Client: The target is a Fis family transcriptional regulator from Catenovulum: MNKKQIKKTEKQIIEQLTKVCHLALAQIEGFVWLTHKVNYDQLQSSLIVICVFDTQASASQAQLKQQQITLKDWIVEHLKTVNICLNKPDKQIKLDNEQACEKQHQGNWHARISQL

The starting nanobody, numbered sequentially, is: QVQLVESGGGLVQAGGSLRLSCAASRRDDDILAMAWFRQAPGKEREFVAKIIIVTGYTTYGDSVKGRFTISRDNAEYLVYLQMDSLKPEDTAVYYCAAVLHGDYPSGLDGYDYWGQGTQVTVSS

Structure prediction before any mutation:
């Protein structure tokens, strides 16, 4: 992709994932933020969305309530509106939590996400 | 380009309080998080607090938990650091920092933009 296409696509991803972020903040207990990682040379296979919960317990509770499926459906649906179709959504959408990052990476999300 | 301007530093007695402010340029809606770091003479720059702009979620360094509060003005891309129960060990230059979406809140290497810093001096 050229630089103009990358900038437009990054803005579209941020806009759509921000909409999902607001939905999750309103409806999913313990959800605190999300972010993404992408290689624009392989957009649809490399795009990873990380949904961050405040604690390991709240992340586990969301899984018990099948809210990871709700998050996946929202992310897939919103990205589709800007012509981004994830190749393997179950693998490309991840739940994580601040407690784990604190214990394993001393709160350094750059270090933690770079291992993906 | 994001520009960050700190204010509110100064001299205060131990046990006192100060409030720092950081203004970010309003033209950049790509900010994921804003944070405060500090650097005492002869020491490495240390994480103090961060806030996720979209959600208001906050985290703190261990040395300041319970004494410092980071907050934001929802309308203005203003971030505050309320510093209570100040100790001489809190004496440092305090830096505001910002990270954009597509990067991640982390240690010193992960923040894209930095302010010039504001001096806080806590006397005994």
């Amino acid at each position: 992709m050229n630089k103009k296409q990358i900038k437009k696509t990054e803005k579209q991803i941020i806009e759509q994932l921000t909409k999902v972020c607001h939905l999750a903040l309103a409806q999913i207990e313990g959800f605190v933020w999300l972010t993404h990682k992408v290689n624009y040379d392989q957009l649809q296979s490399s795009l990873i969305v990380i949904c961050v919960f405040d604690t390991q317990a709240s992340a586990s509770q969301a899984q018990l309530k099948q809210q990871q499926i709700t998050l996946k459906d929202w992310i897939v649906e919103h990205l589709k509106t800007v012509n981004i179709c994830l190749n393997k959504p179950d693998k490309q959408i991840k739940l994580d939590n601040e407690q784990a990052c604190e214990k394993q990476h001393q709160g350094n999300w750059h270090a933690r996400i770079s291992q993906l | 380009q994001v520009q960050l301007v700190e204010s509110g530093g100064g001299l205060v007695q131990a046990g006192g309080s100060l409030r720092l402010s950081c203004a970010a340029s309003r033209r950049d809606d790509d900010i994921l998080a804003m944070a405060w770091f500090r650097q005492a003479p002869g020491k490495e720059r240390e994480f103090v607090a961060k806030i996720i702009i979209v959600t208001g979620y906050t985290t703190y360094g261990d040395s300041v938990k319970g004494r410092f509060t980071i907050s934001r003005d929802n309308a203005e891309y203003l971030v505050y650091l309320q510093m209570d129960s100040l100790k001489p060990e809190d004496t440092a230059v305090y830096y505001c920092a910002a990270v954009l979406h597509g990067d991640y809140p982390s240690g010193l290497d992960g923040y894209d933009y930095w302010g010039q810093g504001t001096q806080v001096t806590v006397s005994s």

Consultant: Every structure and outcome here reflects a computed prediction of the interface rather than a laboratory measurement.

Client: What does D103S do? This CDR3 aspartate only grazes the target's T35.

Consultant: The variant ranks better and becomes the working design. The serine makes no stable target contact, but binder P105 gains a backbone hydrogen bond to target H110, while D30 and L32 reach target I14 and T35. Binder Y104 and P105 give up some packing. Any benefit seems indirect, perhaps through loop shape.

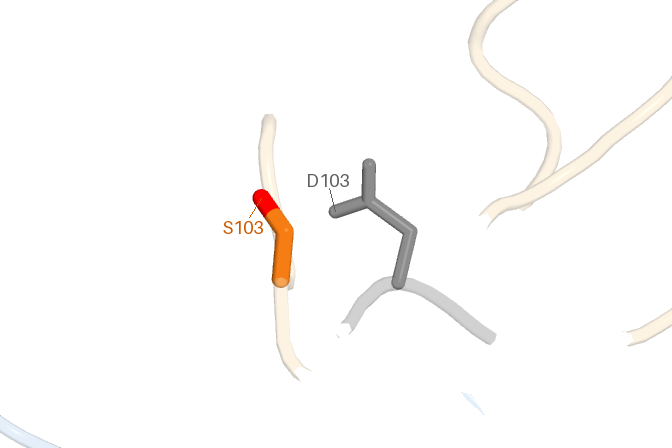
D103S, with no target residue near enough to draw; close-ups show old side chains gray, new ones orange and target residues blue. Only one of the repeated predictions is pictured each time, with dashes for its possible hydrogen bonds; the description keeps to bonds found in a majority of the models.

Client: And Y57V/Y104A? In CDR2, Y57 rests on target V32 and E98. In CDR3, Y104 lies against target H36, K37, H110 and I113, hydrogen-bonding to H36 and H110.

Consultant: Computed binding drops sharply, and no reliable pose emerges. Removing two aromatic rings may cost too much packing, but their shares can't be separated here.

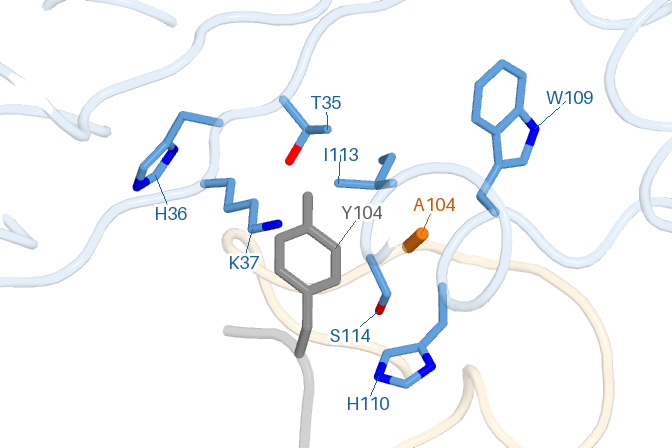
Y104A laid onto the earlier pose, near target H36, K37, H110 and I113.

Client: What about H101S, where the CDR3 histidine touches target I14?

Consultant: It ranks worse. Serine still touches I14, but probably covers less of that hydrophobic side chain.

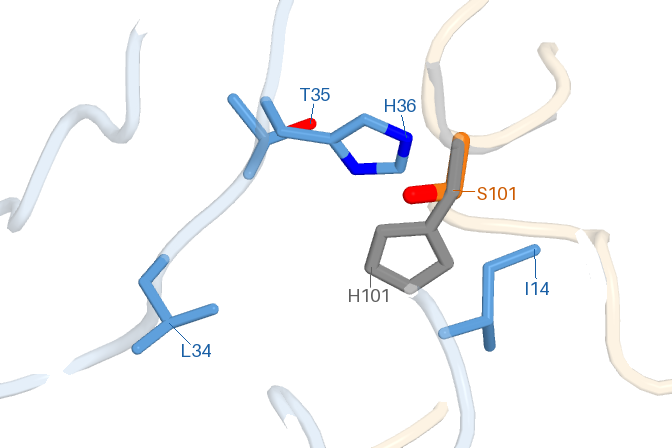
H101S beside target I14, L34, T35 and H36.

Client: How does L32K/Y57M fare? L32 in CDR1 sits against target W33 and T35, and Y57 against target V32 and E98.

Consultant: The modelled interaction gets much weaker, and the binder's placement is uncertain. Putting a charge against W33 or losing the tyrosine ring could each be responsible.

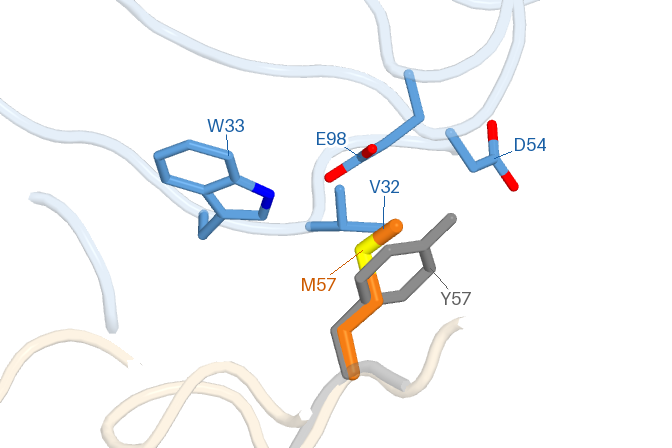
Y57M laid onto the earlier pose, near target V32, W33 and E98.

Client: And V54N/Y57L? V54 in CDR2 brushes target T18, C21 and H22, while Y57 has the same partners as before.

Consultant: This ranks far worse. The pose shifts: N54 meets target L25, which binder T55 loses, and L57 touches target V32, D54 and E98. The binder's D30 and L32 lose contacts too. New contacts elsewhere apparently don't compensate, though neither substitution can be singled out.

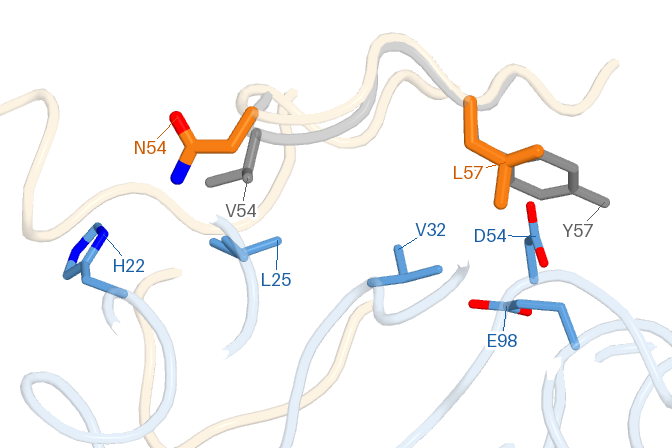
V54N/Y57L near target H22, L25, V32 and E98, with the old binder laid onto the new pose.

Client: What happens with H101L/Y104L? H101 touches target I14, and Y104 spans target H36, K37, H110 and I113.

Consultant: Computed binding goes down steeply, and the binder moves. L101 touches I14 and T18, while L104 keeps only K37 and I113, without the hydrogen bonds. Branched leucines may fit poorly where flat rings sat, at either position or both.

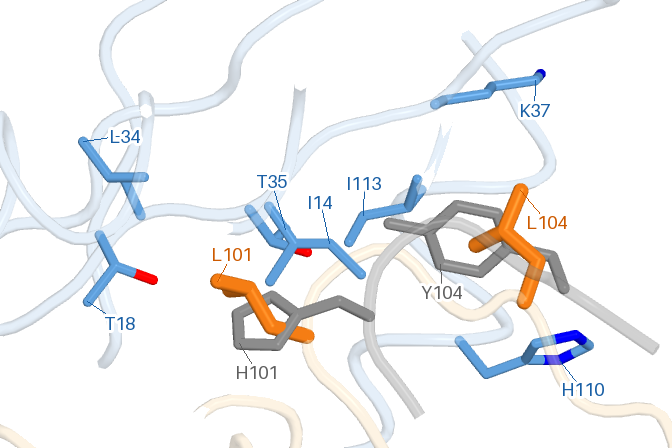
H101L/Y104L among target I14, T18, K37, H110 and I113.

Client: What of Y57S/D109S? Y57 covers target V32 and E98, and D109 in CDR3 skims target N108.

Consultant: The variant ranks much worse and has no dependable pose. Y57 is the likelier cause, since it makes more contact, but that is an inference from a paired change.

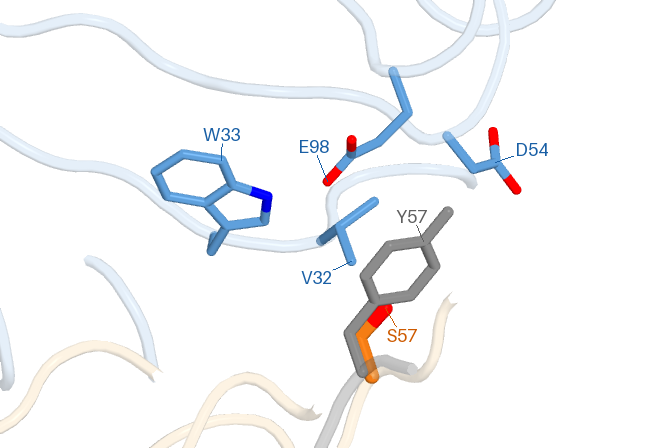
Y57S near target V32, W33 and E98.

Client: And I52Y/H101W? I52 in CDR2 leans on target W33, and H101 on target I14.

Consultant: The modelled interaction gets stronger, so both substitutions enter the working design. Y52 stays on W33, while W101 reaches I14, L17, L34, T35 and H36. Binder V54 settles against target T18 and C21, though K50 loses a salt bridge to target E98. The broad indole plausibly fills a largely hydrophobic patch between helix and strand, but this pair doesn't isolate its effect.

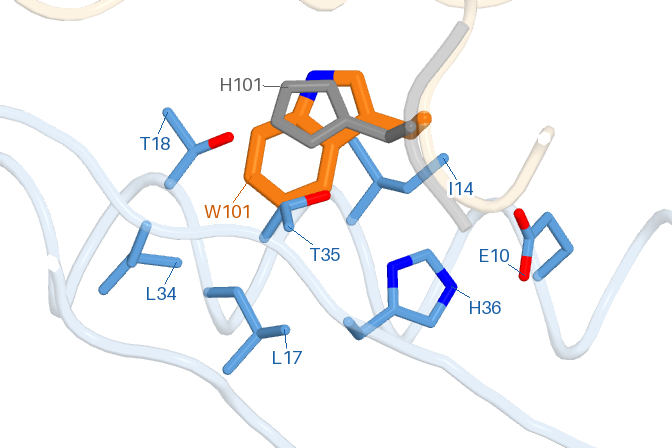
H101W among target I14, L17, L34, T35 and H36.

Client: How about T55W? This CDR2 threonine nestles against target L25, V32 and W33 and hydrogen-bonds to the V32 backbone.

Consultant: Computed binding falls a long way. Tryptophan touches C21, L25 and W33 but loses V32 and the hydrogen bond, and binder V54 and L32 lose packing. The site seems to suit a small hydroxyl-bearing side chain that can meet the strand's backbone.

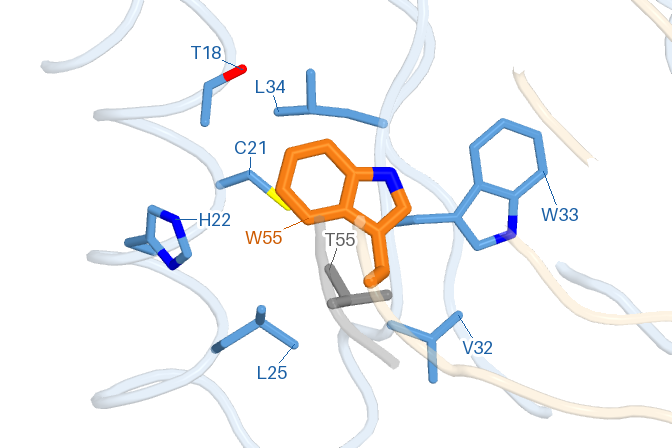
T55W beside target C21, L25, V32 and W33.

Client: What does D28T/G110Q do? D28 in CDR1 grazes target K7, and G110 in CDR3 grazes target H110.

Consultant: It ranks about the same and isn't kept. T28 has no lasting contact, Q110 lies against target N108 and H110, and binder D30 leaves target I14. These peripheral changes may matter little or cancel out.

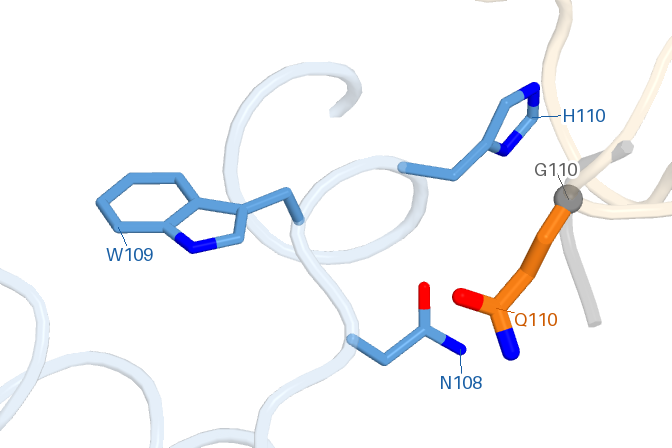
G110Q near target N108, W109 and H110.

Client: And T55L/Y104R? T55 hydrogen-bonds to target V32 and touches L25 and W33. Y104 hydrogen-bonds to target H36 and touches H110 and I113.

Consultant: The modelled interaction is far weaker, with no trustworthy pose. Leucine lacks threonine's hydroxyl, which fits the T55W result, but the arginine's charge could also contribute.

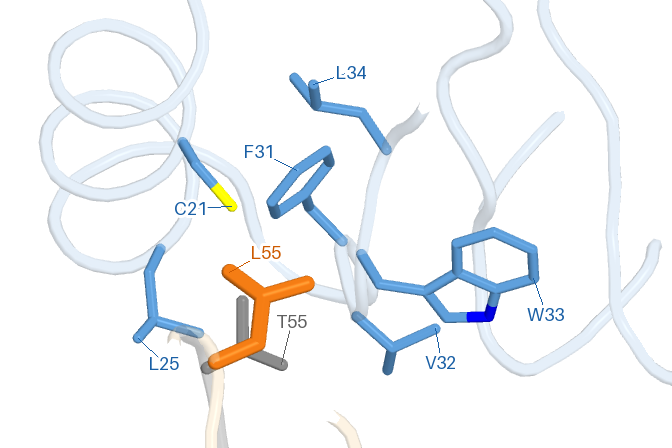
T55L laid onto the earlier pose, near target L25, V32 and W33.

Client: What about Y52I/S106G? Y52 rests on target W33, and S106 in CDR3 just reaches target H110.

Consultant: Computed binding goes up, making this the working design. The restored isoleucine still meets W33, and G106 lightly touches target N108, W109 and H110. Binder P105 gains packing on target W33 and W109, and D109 hydrogen-bonds to target N108. Glycine may let the loop settle closer, though the reversion could also help.

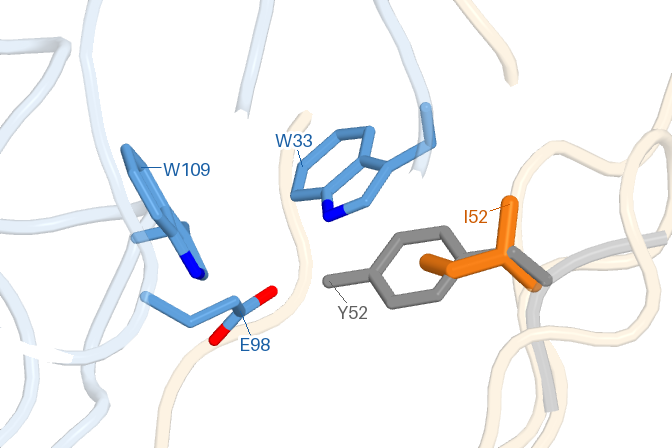
Y52I beside target W33, E98 and W109.

Client: And V54L/G106I? V54 sits on target T18 and C21, while G106 skims target N108, W109 and H110.

Consultant: That ranks worse. L54 keeps both partners, but I106 makes no consistent contact, and binder Y104 loses target T35, W109 and H110 while gaining K37. Despite a regained salt bridge from binder K50 to target E98, extra bulk may be unsettling CDR3.

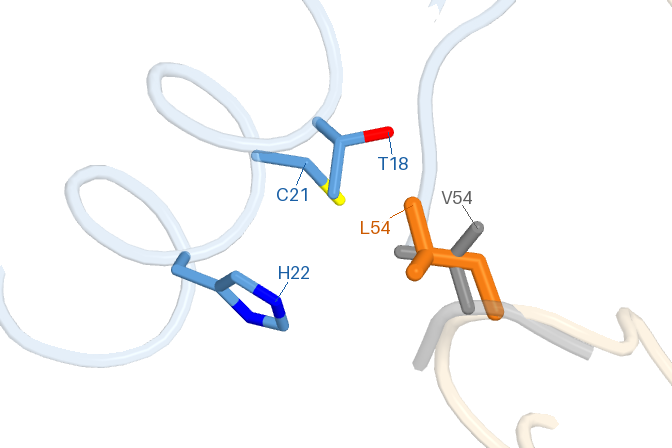
V54L beside target T18, C21 and H22.

Client: How does Y104A fare alone? The tyrosine now contacts target T35, H36, W109, H110 and I113, with a hydrogen bond to the H36 backbone.

Consultant: Computed binding is essentially unchanged, and the tyrosine stays. Alanine still touches W109 and I113. Binder S103 gains a backbone hydrogen bond to target T35, and Y57 reaches target W33, perhaps compensating. The ring therefore looks dispensable here. That points to Y57V in the earlier pair, although the surrounding design has since changed.

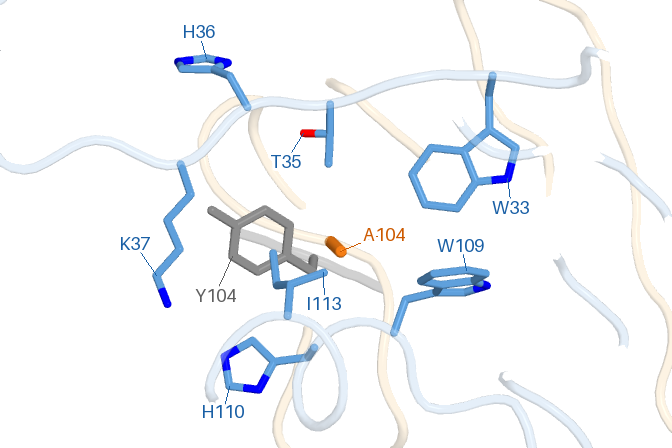
Y104A among target T35, H36, W109, H110 and I113.

Client: What of G110T, where the glycine makes slight contact with target H110?

Consultant: The ranking holds about level, so it isn't adopted. Threonine rests on H110, but binder P105 loses target W33 and D109 loses its hydrogen bond to target N108, possibly an even trade.

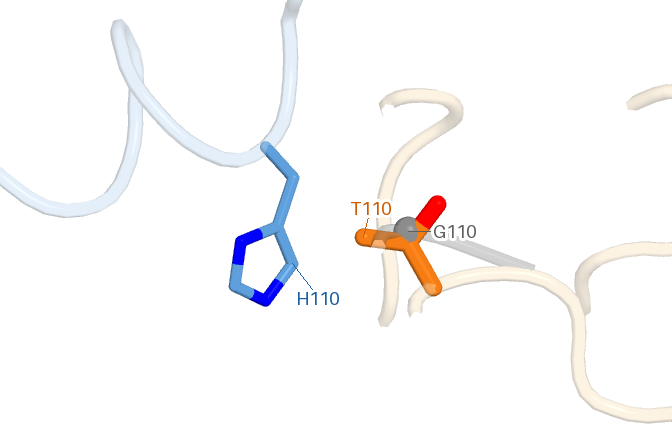
G110T beside target H110.

Client: And Y57K, at the tyrosine lying on target V32 and E98?

Consultant: The modelled interaction gets weaker. Lysine keeps V32 but loses E98 despite their opposite charges, and binder D109 loses its bond to target N108. This single substitution suggests that the ring's flat surface serves better than a positive charge.

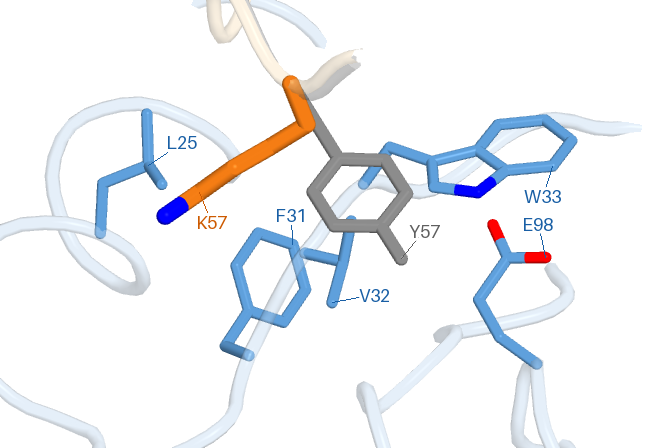
Y57K near target V32, W33 and E98.

Client: What does W101F/P105Y do? W101 touches target I14, L17, L34, T35 and H36. P105 in CDR3 lies on target W33 and W109, with backbone hydrogen bonds to W109 and H110.

Consultant: Computed binding goes down. F101 keeps only I14 and T35, and Y105 merely brushes H110. Binder Y104 and G106 gain backbone bonds to H110, but probably can't offset the smaller ring at 101 and the lost proline packing. Either substitution could be responsible.

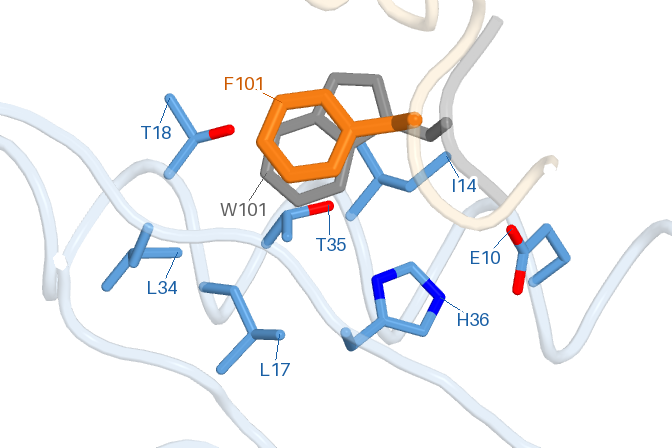
W101F among target I14, L17, L34, T35 and H36.

Client: Which design ranks best overall?

Consultant: The one carrying H101W/D103S/S106G, with I52 restored. It ranks far better than the start, and its predicted interface is confident.

Its sequence is: QVQLVESGGGLVQAGGSLRLSCAASRRDDDILAMAWFRQAPGKEREFVAKIIIVTGYTTYGDSVKGRFTISRDNAEYLVYLQMDSLKPEDTAVYYCAAVLWGSYPGGLDGYDYWGQGTQVTVSS

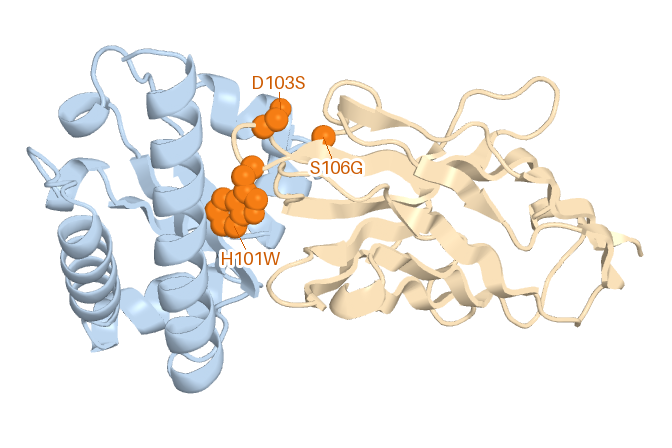
The final complex, with the target pale blue, the binder pale orange and side chains that differ from the start as orange spheres.

Client: So what does this target want from a binder?

Consultant: The predictions favor covering the target's V32 to H36 strand and the neighboring helices. In CDR2, that means a small hydroxyl at binder 55 for the V32 backbone and tyrosine at 57 over V32 and E98. Binder L32, I52 and V54 supply compact hydrophobic packing around target W33, T18 and C21.

In CDR3, they favor a large aromatic at 101 for target I14, L17 and L34, and proline at 105 against target W33 and W109. They also favor serine at 103 and glycine at 106, though the evidence for W101, P105 and G106 comes from paired substitutions. Position 104 tolerates alanine in the best design despite tyrosine's many contacts, and extra packing at 110 brings no predicted gain.

They argue against bulk at 55, replacing Y57, shrinking 101 and, less certainly, enlarging 106.